Antibody Fv designs against bacteriocin-protection protein (YdeI or OmpD-associated)

The target was the bacteriocin-protection protein, YdeI or OmpD-associated, or one domain of it: MPADLAGALALDPATAELWRGLTPLGRNEFVCWVEDAKKPETRQRRIRRTEEEMHEGKRRPCCWPGCKHRERTGR

The starting Fv (chains numbered sequentially and prefixed H: and L:, with target residues unprefixed) was: VH: QVQLQQPGAELVKPGASVKLSCKASGYTFTSLVMHWVKQRPGRGLEWIGRIDPKLGITAYNEKFKSKATLQVDKPSSTAYMQLSSLTSEDSAVYYCARLESEDNAALGYWGQGTTLTVSS VL: QAVVTQESALTTSPGETVTLTCRSSTGDPEDLRDANWVQEKPDHLFTGLIGGTSIRFPGVPARFSGSLIGDKAALTITGGQTEDEAIYFCALDIDGLKVFGGGTKLTVL

Computed backbone of the complex, before any changes:
């Protein structure tokens, strides 16, 4: 869990509860999606979008091919 | 079979309130966010808001924050939208629409709509 | 307030390929990552076609496809049919709020 994503998720209790309710795969895909950003501004946007997408009802980041380098344990 | 059942029509007087229903079946009601959409002739579709039926978390289009209140009743698998202080501008067809999946925010399943007429 | 812009009307013929577009007034490419396309046929019949910009829903004919073209989300109908005459709405999620375009009336002659 990157520190910047963890900090953003902790700002709002509803966001934190949505995150806990994800599957291990879902959490892993969001972490991987944030870490895959090449530019700092893209990374910050994906951190903001992680909160917004969970509130929109997404339980995985949309339209991203998924992480090939992380185990499906959510660690 | 996913189904979203809405009453076909409602007739109400100006100044009143109405509570429009959307009964969901064919899936786990609490698993997917429900949206509400307004359609008037010649004005296209307007997004009203969404509700997460598990946690009750809502979001609204700013235009509708003082007009609409979204609620759910988990035991009956029913979403509700209350519209207050009705005027002729509220005469429209109102849809509930559910996300297609948890993978994107797309509205895949739509109710047939309730035609609301606000008339003296 | 963000605006989603679509062509107001397009005309095509059976068998032809037509592309409808959807643009966000913000210019942010992240607005186009999760574009949603919905078809409205007569008597308020709404059917979801595409989500996630390019993911076709189960049961949607293969002639419908979604993509990005430049700064726009696109719905392409390859080999259009007379039953494809409808109004097509694009919806985008902009800053966590859903915004519909004005809709494109597709006529098939």

All structures were modeled, so every binding effect is a prediction rather than a measurement.

H:R50→M/L:G96→D was predicted to bind far more poorly than the starting design, the initial lead. H:R50 had hydrogen-bonded to the H55 backbone and packed on E56, while L:G96 grazed R49, E52 and E56. No reliable pose emerged. Methionine cannot donate that bond, and aspartate may have repelled the glutamates.

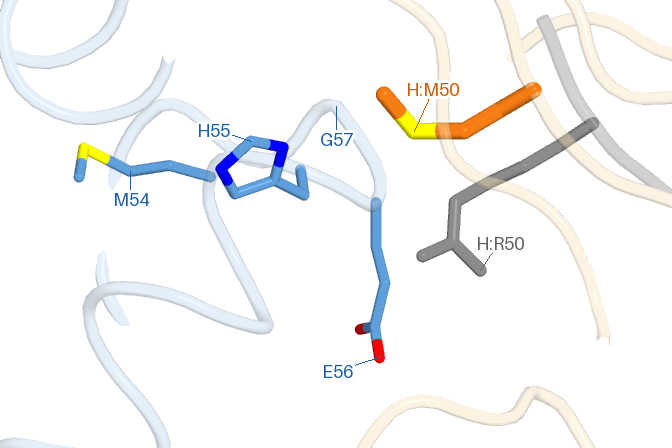
H:R50→M near M54, H55, E56 and G57, with the old side chain gray, the new one orange and target residues blue. These views use one predicted model apiece and draw its polar contacts as dashes; some don't hold up in repeat predictions, and the text doesn't count them.

With H:R50→F/L:G96→D included, the binder was expected to fall far short of the current lead. The pose was again uncertain. Phenylalanine also lacks a side-chain donor, but the shared L:D96 could have caused both setbacks.

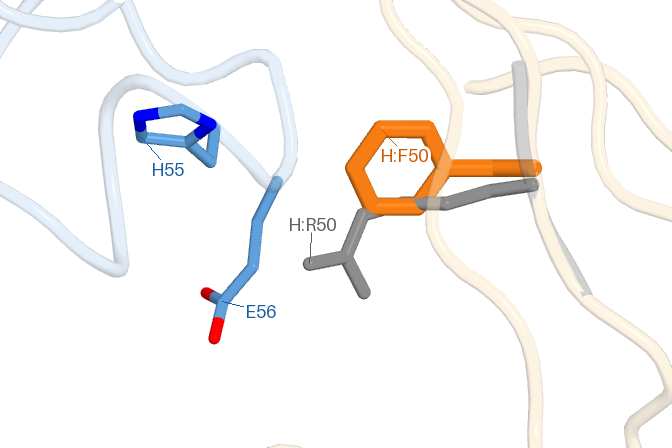
H:R50→F near H55 and E56, overlaid on the earlier pose.

H:D103→R/L:G96→R improved predicted binding and became the current lead. Both positions had made only glancing contact. Now H:R103, in CDR-H3, formed a salt bridge with E29 and packed on R60, while L:R96, in CDR-L3, packed on E52 and H55 and hydrogen-bonded to H55. Both arginines plausibly suited their acidic neighbors. The H:T30 and H:S31 backbones also gained hydrogen bonds to R59, although a few packing contacts disappeared elsewhere.

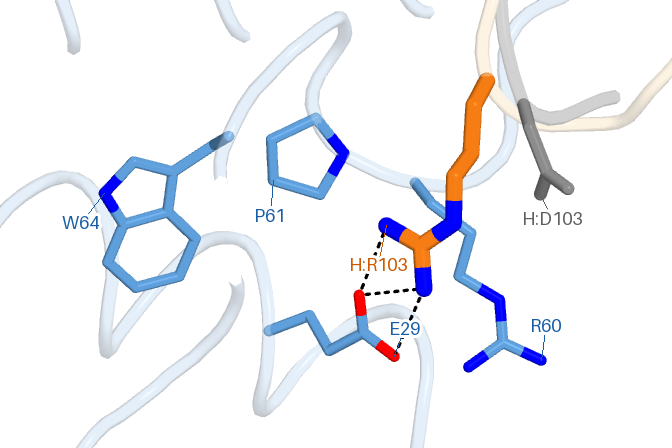
H:D103→R near E29, R60, P61 and W64.

Versus the current lead, H:V33→F/L:R33→W was the stronger predicted binder, and both swaps were kept. H:F33 extended the valine's packing on G57 to E56. L:W33 traded a salt bridge with E53 for a hydrogen bond and packed on the target's W33 and R49. Added surface and relief from repulsion by R49 may both have helped.

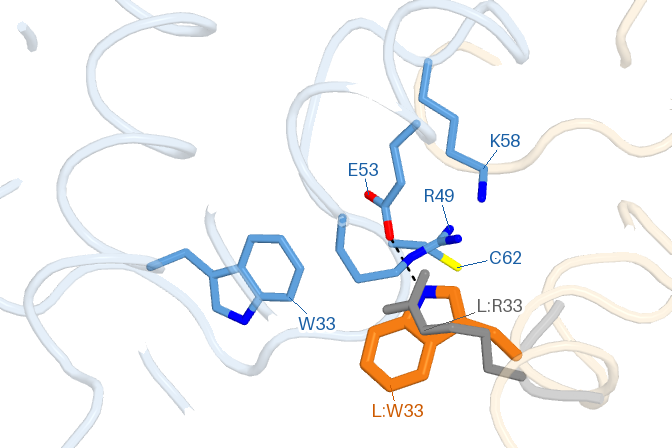
L:R33→W near target W33, R49, E53, K58 and C62.

H:L99→N gave a better predicted binder than the current lead and replaced it. Leucine had packed on G57, whereas asparagine hydrogen-bonded to the E56 backbone, suggesting that this spot preferred a polar partner. H:F33 gained packing on H55 and R59, and H:A105 on K58, while L:W33 lost its contacts with target W33 and E53.

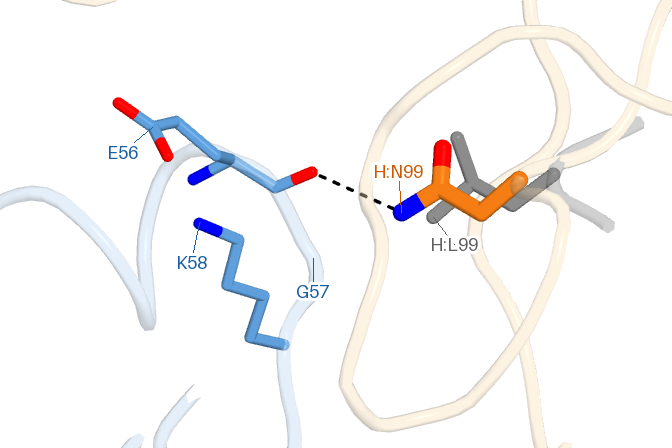
H:L99→N near E56, G57 and K58.

Carrying L:W33→R/L:R96→G, the binder was predicted to underperform the current lead. In that lead's model, L:W33 packed on R70, and L:R96 engaged H55 and formed a salt bridge with D12. Glycine held no lasting contact, and L:R33 paired with E56 but sat beside the positive R49. Either reversion could have been responsible.

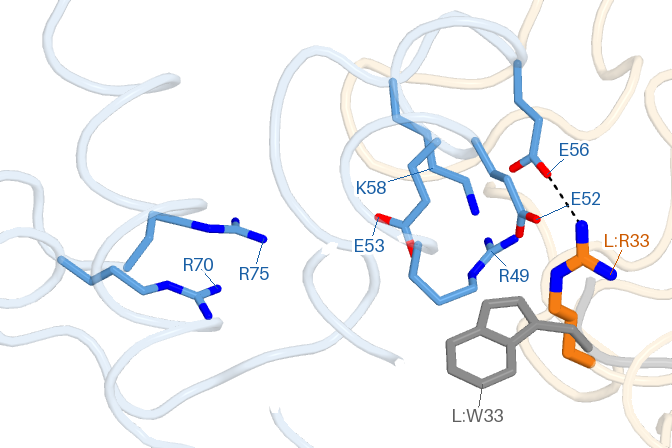
L:W33→R near R49, E53, E56, K58 and R70.

H:F33→S/H:L55→Y sharply impaired predicted binding. Serine gave up the ring's packing on H55, E56, G57 and R59. H:Y55 kept the leucine's contacts with E17 and L18 and added a hydrogen bond to the G21 backbone. The lost ring therefore seemed the likelier cause, though neither swap was tried alone.

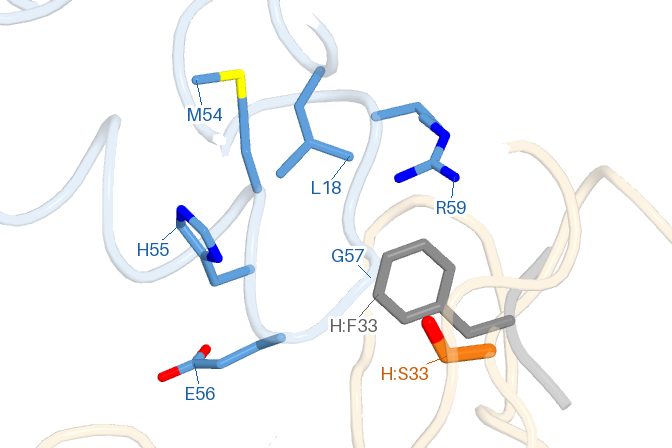
H:F33→S near H55, E56, G57 and R59.

Against the current lead, H:R50→L/H:A105→Q was by far the weaker predicted binder. The model found no dependable pose. Leucine could not replace the arginine's bond to the H55 backbone, and glutamine may have crowded the spot where alanine packed on E56 and K58.

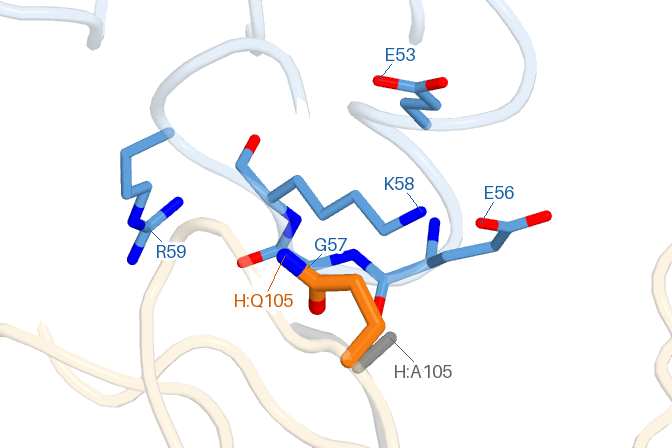
H:A105→Q near E56, G57 and K58, overlaid on the earlier pose.

H:A105→G/L:D34→L made a much poorer predicted binder than the current lead. Glycine all but lost the packing on E56 and K58, and leucine gave up the salt bridges from L:D34 to R49 and K58. Pairing with those positive charges probably mattered more than the aspartate's proximity to E56.

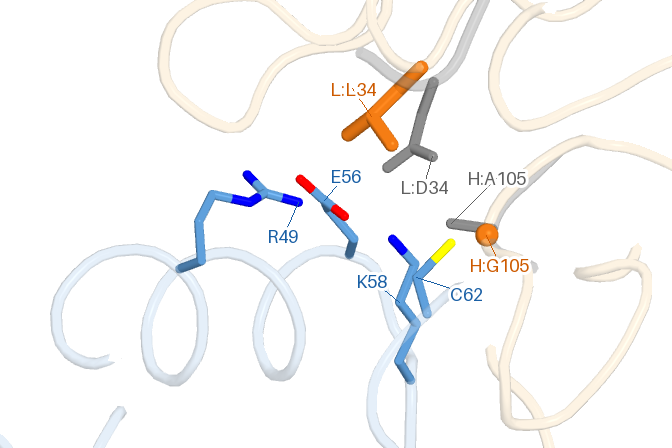
L:D34→L and H:A105→G near R49, E56, K58 and C62.

With H:E102→D/L:E30→Q in place, the binder was expected to trail the current lead. H:D102 kept the backbone hydrogen bonds to R59 and R60 but lost the salt bridge to R60, perhaps through shorter reach. L:Q30 packed on R45 and R48 but lost the salt bridge to R48. Packing apparently did not make up for the missing charge pairs.

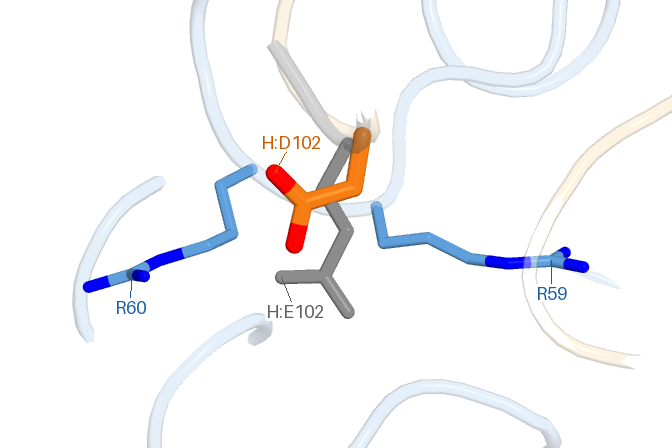
H:E102→D near R59 and R60.

H:E102→Q/H:R103→N weakened predicted binding. The backbone bonds at H:102 survived, but neutral glutamine formed no salt bridge with R60. H:N103 still packed on R60 but lost the salt bridge to E29 and a hydrogen bond to the P61 backbone. H:F33 also lost contact with H55 and R59.

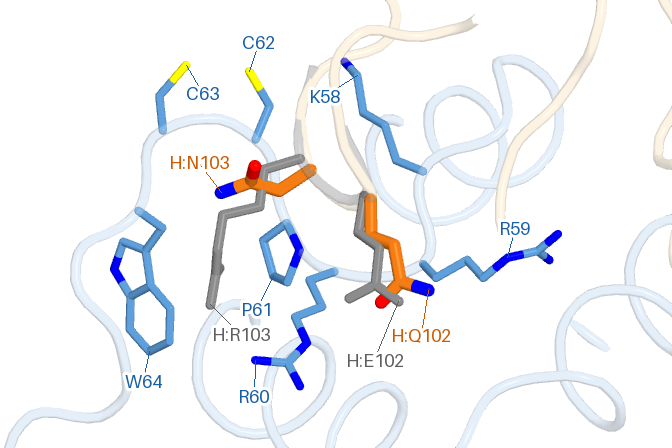
H:R103→N and H:E102→Q near R59, R60, P61 and W64.

Compared with the current lead, L:W33→I/L:G52→S was predicted to bind about equally well, and the lead stayed unchanged. L:I33 packed on R49 where tryptophan had packed on R70, and L:52 went from brushing H69 to brushing C62. An aromatic ring thus seemed dispensable at L:33.

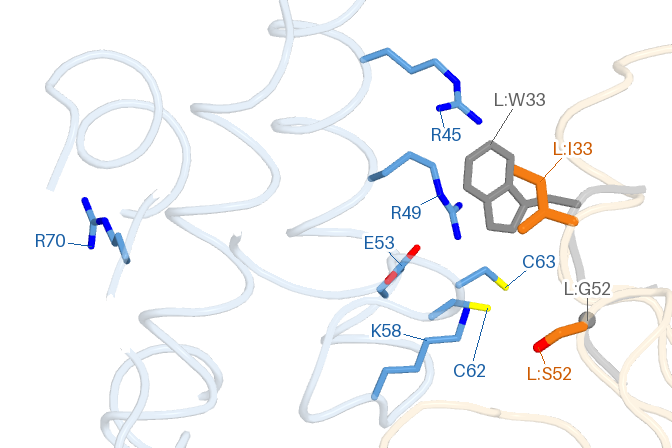
L:W33→I and L:G52→S near R49, E53, C62 and R70.

H:E102→D/H:R103→Y yielded a poorer predicted binder than the current lead. Aspartate again missed the salt bridge to R60, and tyrosine packed on R60 without bonding to E29 or P61. H:F33 lost some packing too. New contacts from L:W33 to target W33 and E53, and from L:I55 to C63, apparently did not compensate.

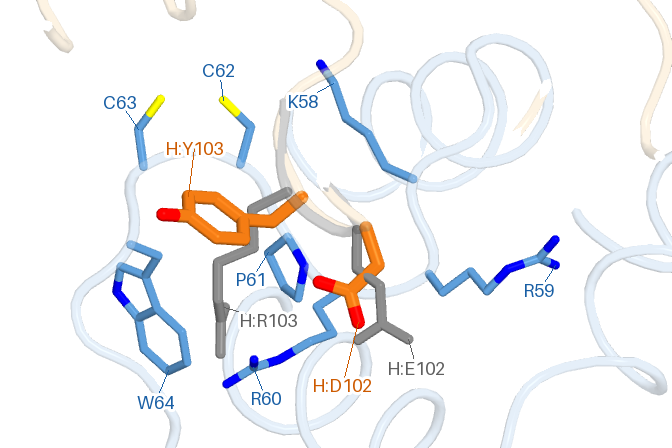
H:R103→Y and H:E102→D near R59, R60, P61 and W64.

With H:R50→K/L:S54→P included, the binder was predicted to outbind the current lead, and both swaps were carried forward. Lysine preserved the hydrogen bond to the H55 backbone, consistent with a need for a donor there. L:54 went from grazing H69 to grazing W64. These contacts did not explain the gain.

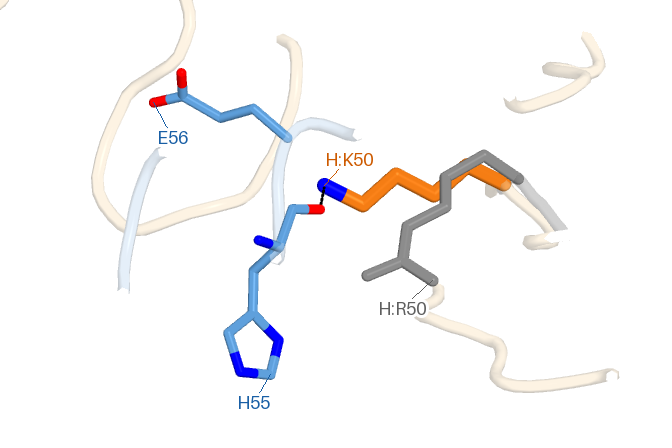
H:R50→K near H55 and E56.

H:F33→L/L:D34→H greatly impaired predicted binding. Leucine packed only on G57, losing E56 and R59. Histidine lost the aspartate's salt bridges to R49 and K58 and its hydrogen bond to H69. Salt bridges appeared elsewhere, but seemingly could not offset the smaller side chain and missing charge.

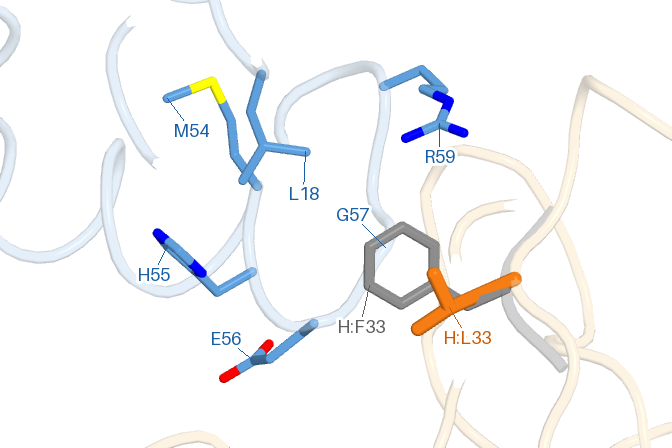
H:F33→L near H55, E56, G57 and R59.

The best design carried H:V33→F/H:R50→K/H:L99→N/H:D103→R/L:R33→W/L:S54→P/L:G96→R. It had a confidently modeled interface and was predicted to bind far better than the start: VH: QVQLQQPGAELVKPGASVKLSCKASGYTFTSLFMHWVKQRPGRGLEWIGKIDPKLGITAYNEKFKSKATLQVDKPSSTAYMQLSSLTSEDSAVYYCARNESERNAALGYWGQGTTLTVSS VL: QAVVTQESALTTSPGETVTLTCRSSTGDPEDLWDANWVQEKPDHLFTGLIGGTPIRFPGVPARFSGSLIGDKAALTITGGQTEDEAIYFCALDIDRLKVFGGGTKLTVL

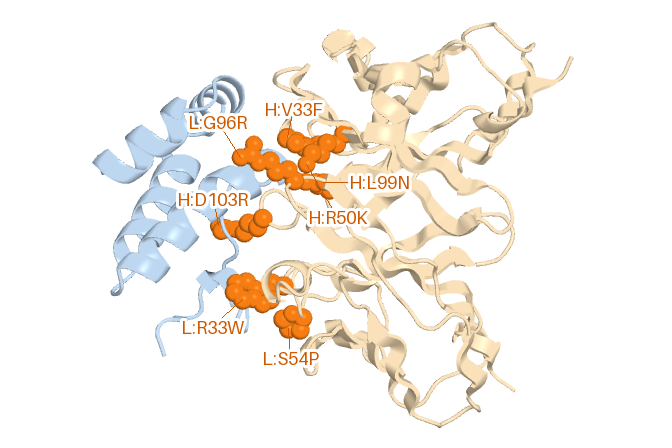
The whole final complex, with the target pale blue, the binder pale orange and side chains that differ from the start as orange spheres.

Overall, the predictions favored a close grip on the target's H55–R60 stretch: an aromatic ring at H:33, a positively charged donor at H:50 for the H55 backbone, asparagine at H:99 for the E56 backbone, and alanine at H:105 against E56 and K58. Only the H:99 swap was tested alone, so the other preferences were inferred from pairs.

Around that core, they favored complementary charges: arginine at H:103 for E29 and at L:96 for E51 and E52, aspartate at L:34 for R49 and K58, and glutamate at L:30 for R48 and at H:102 beside R59 and R60. H:D52 paired with R59, and H:L55 and H:I57 covered E17 and L18. L:33 appeared to accept either tryptophan or isoleucine.

The predictions argued against hydrophobic side chains at H:50, an acid at L:96, smaller residues at H:33, and removing the charge at L:34 or H:103.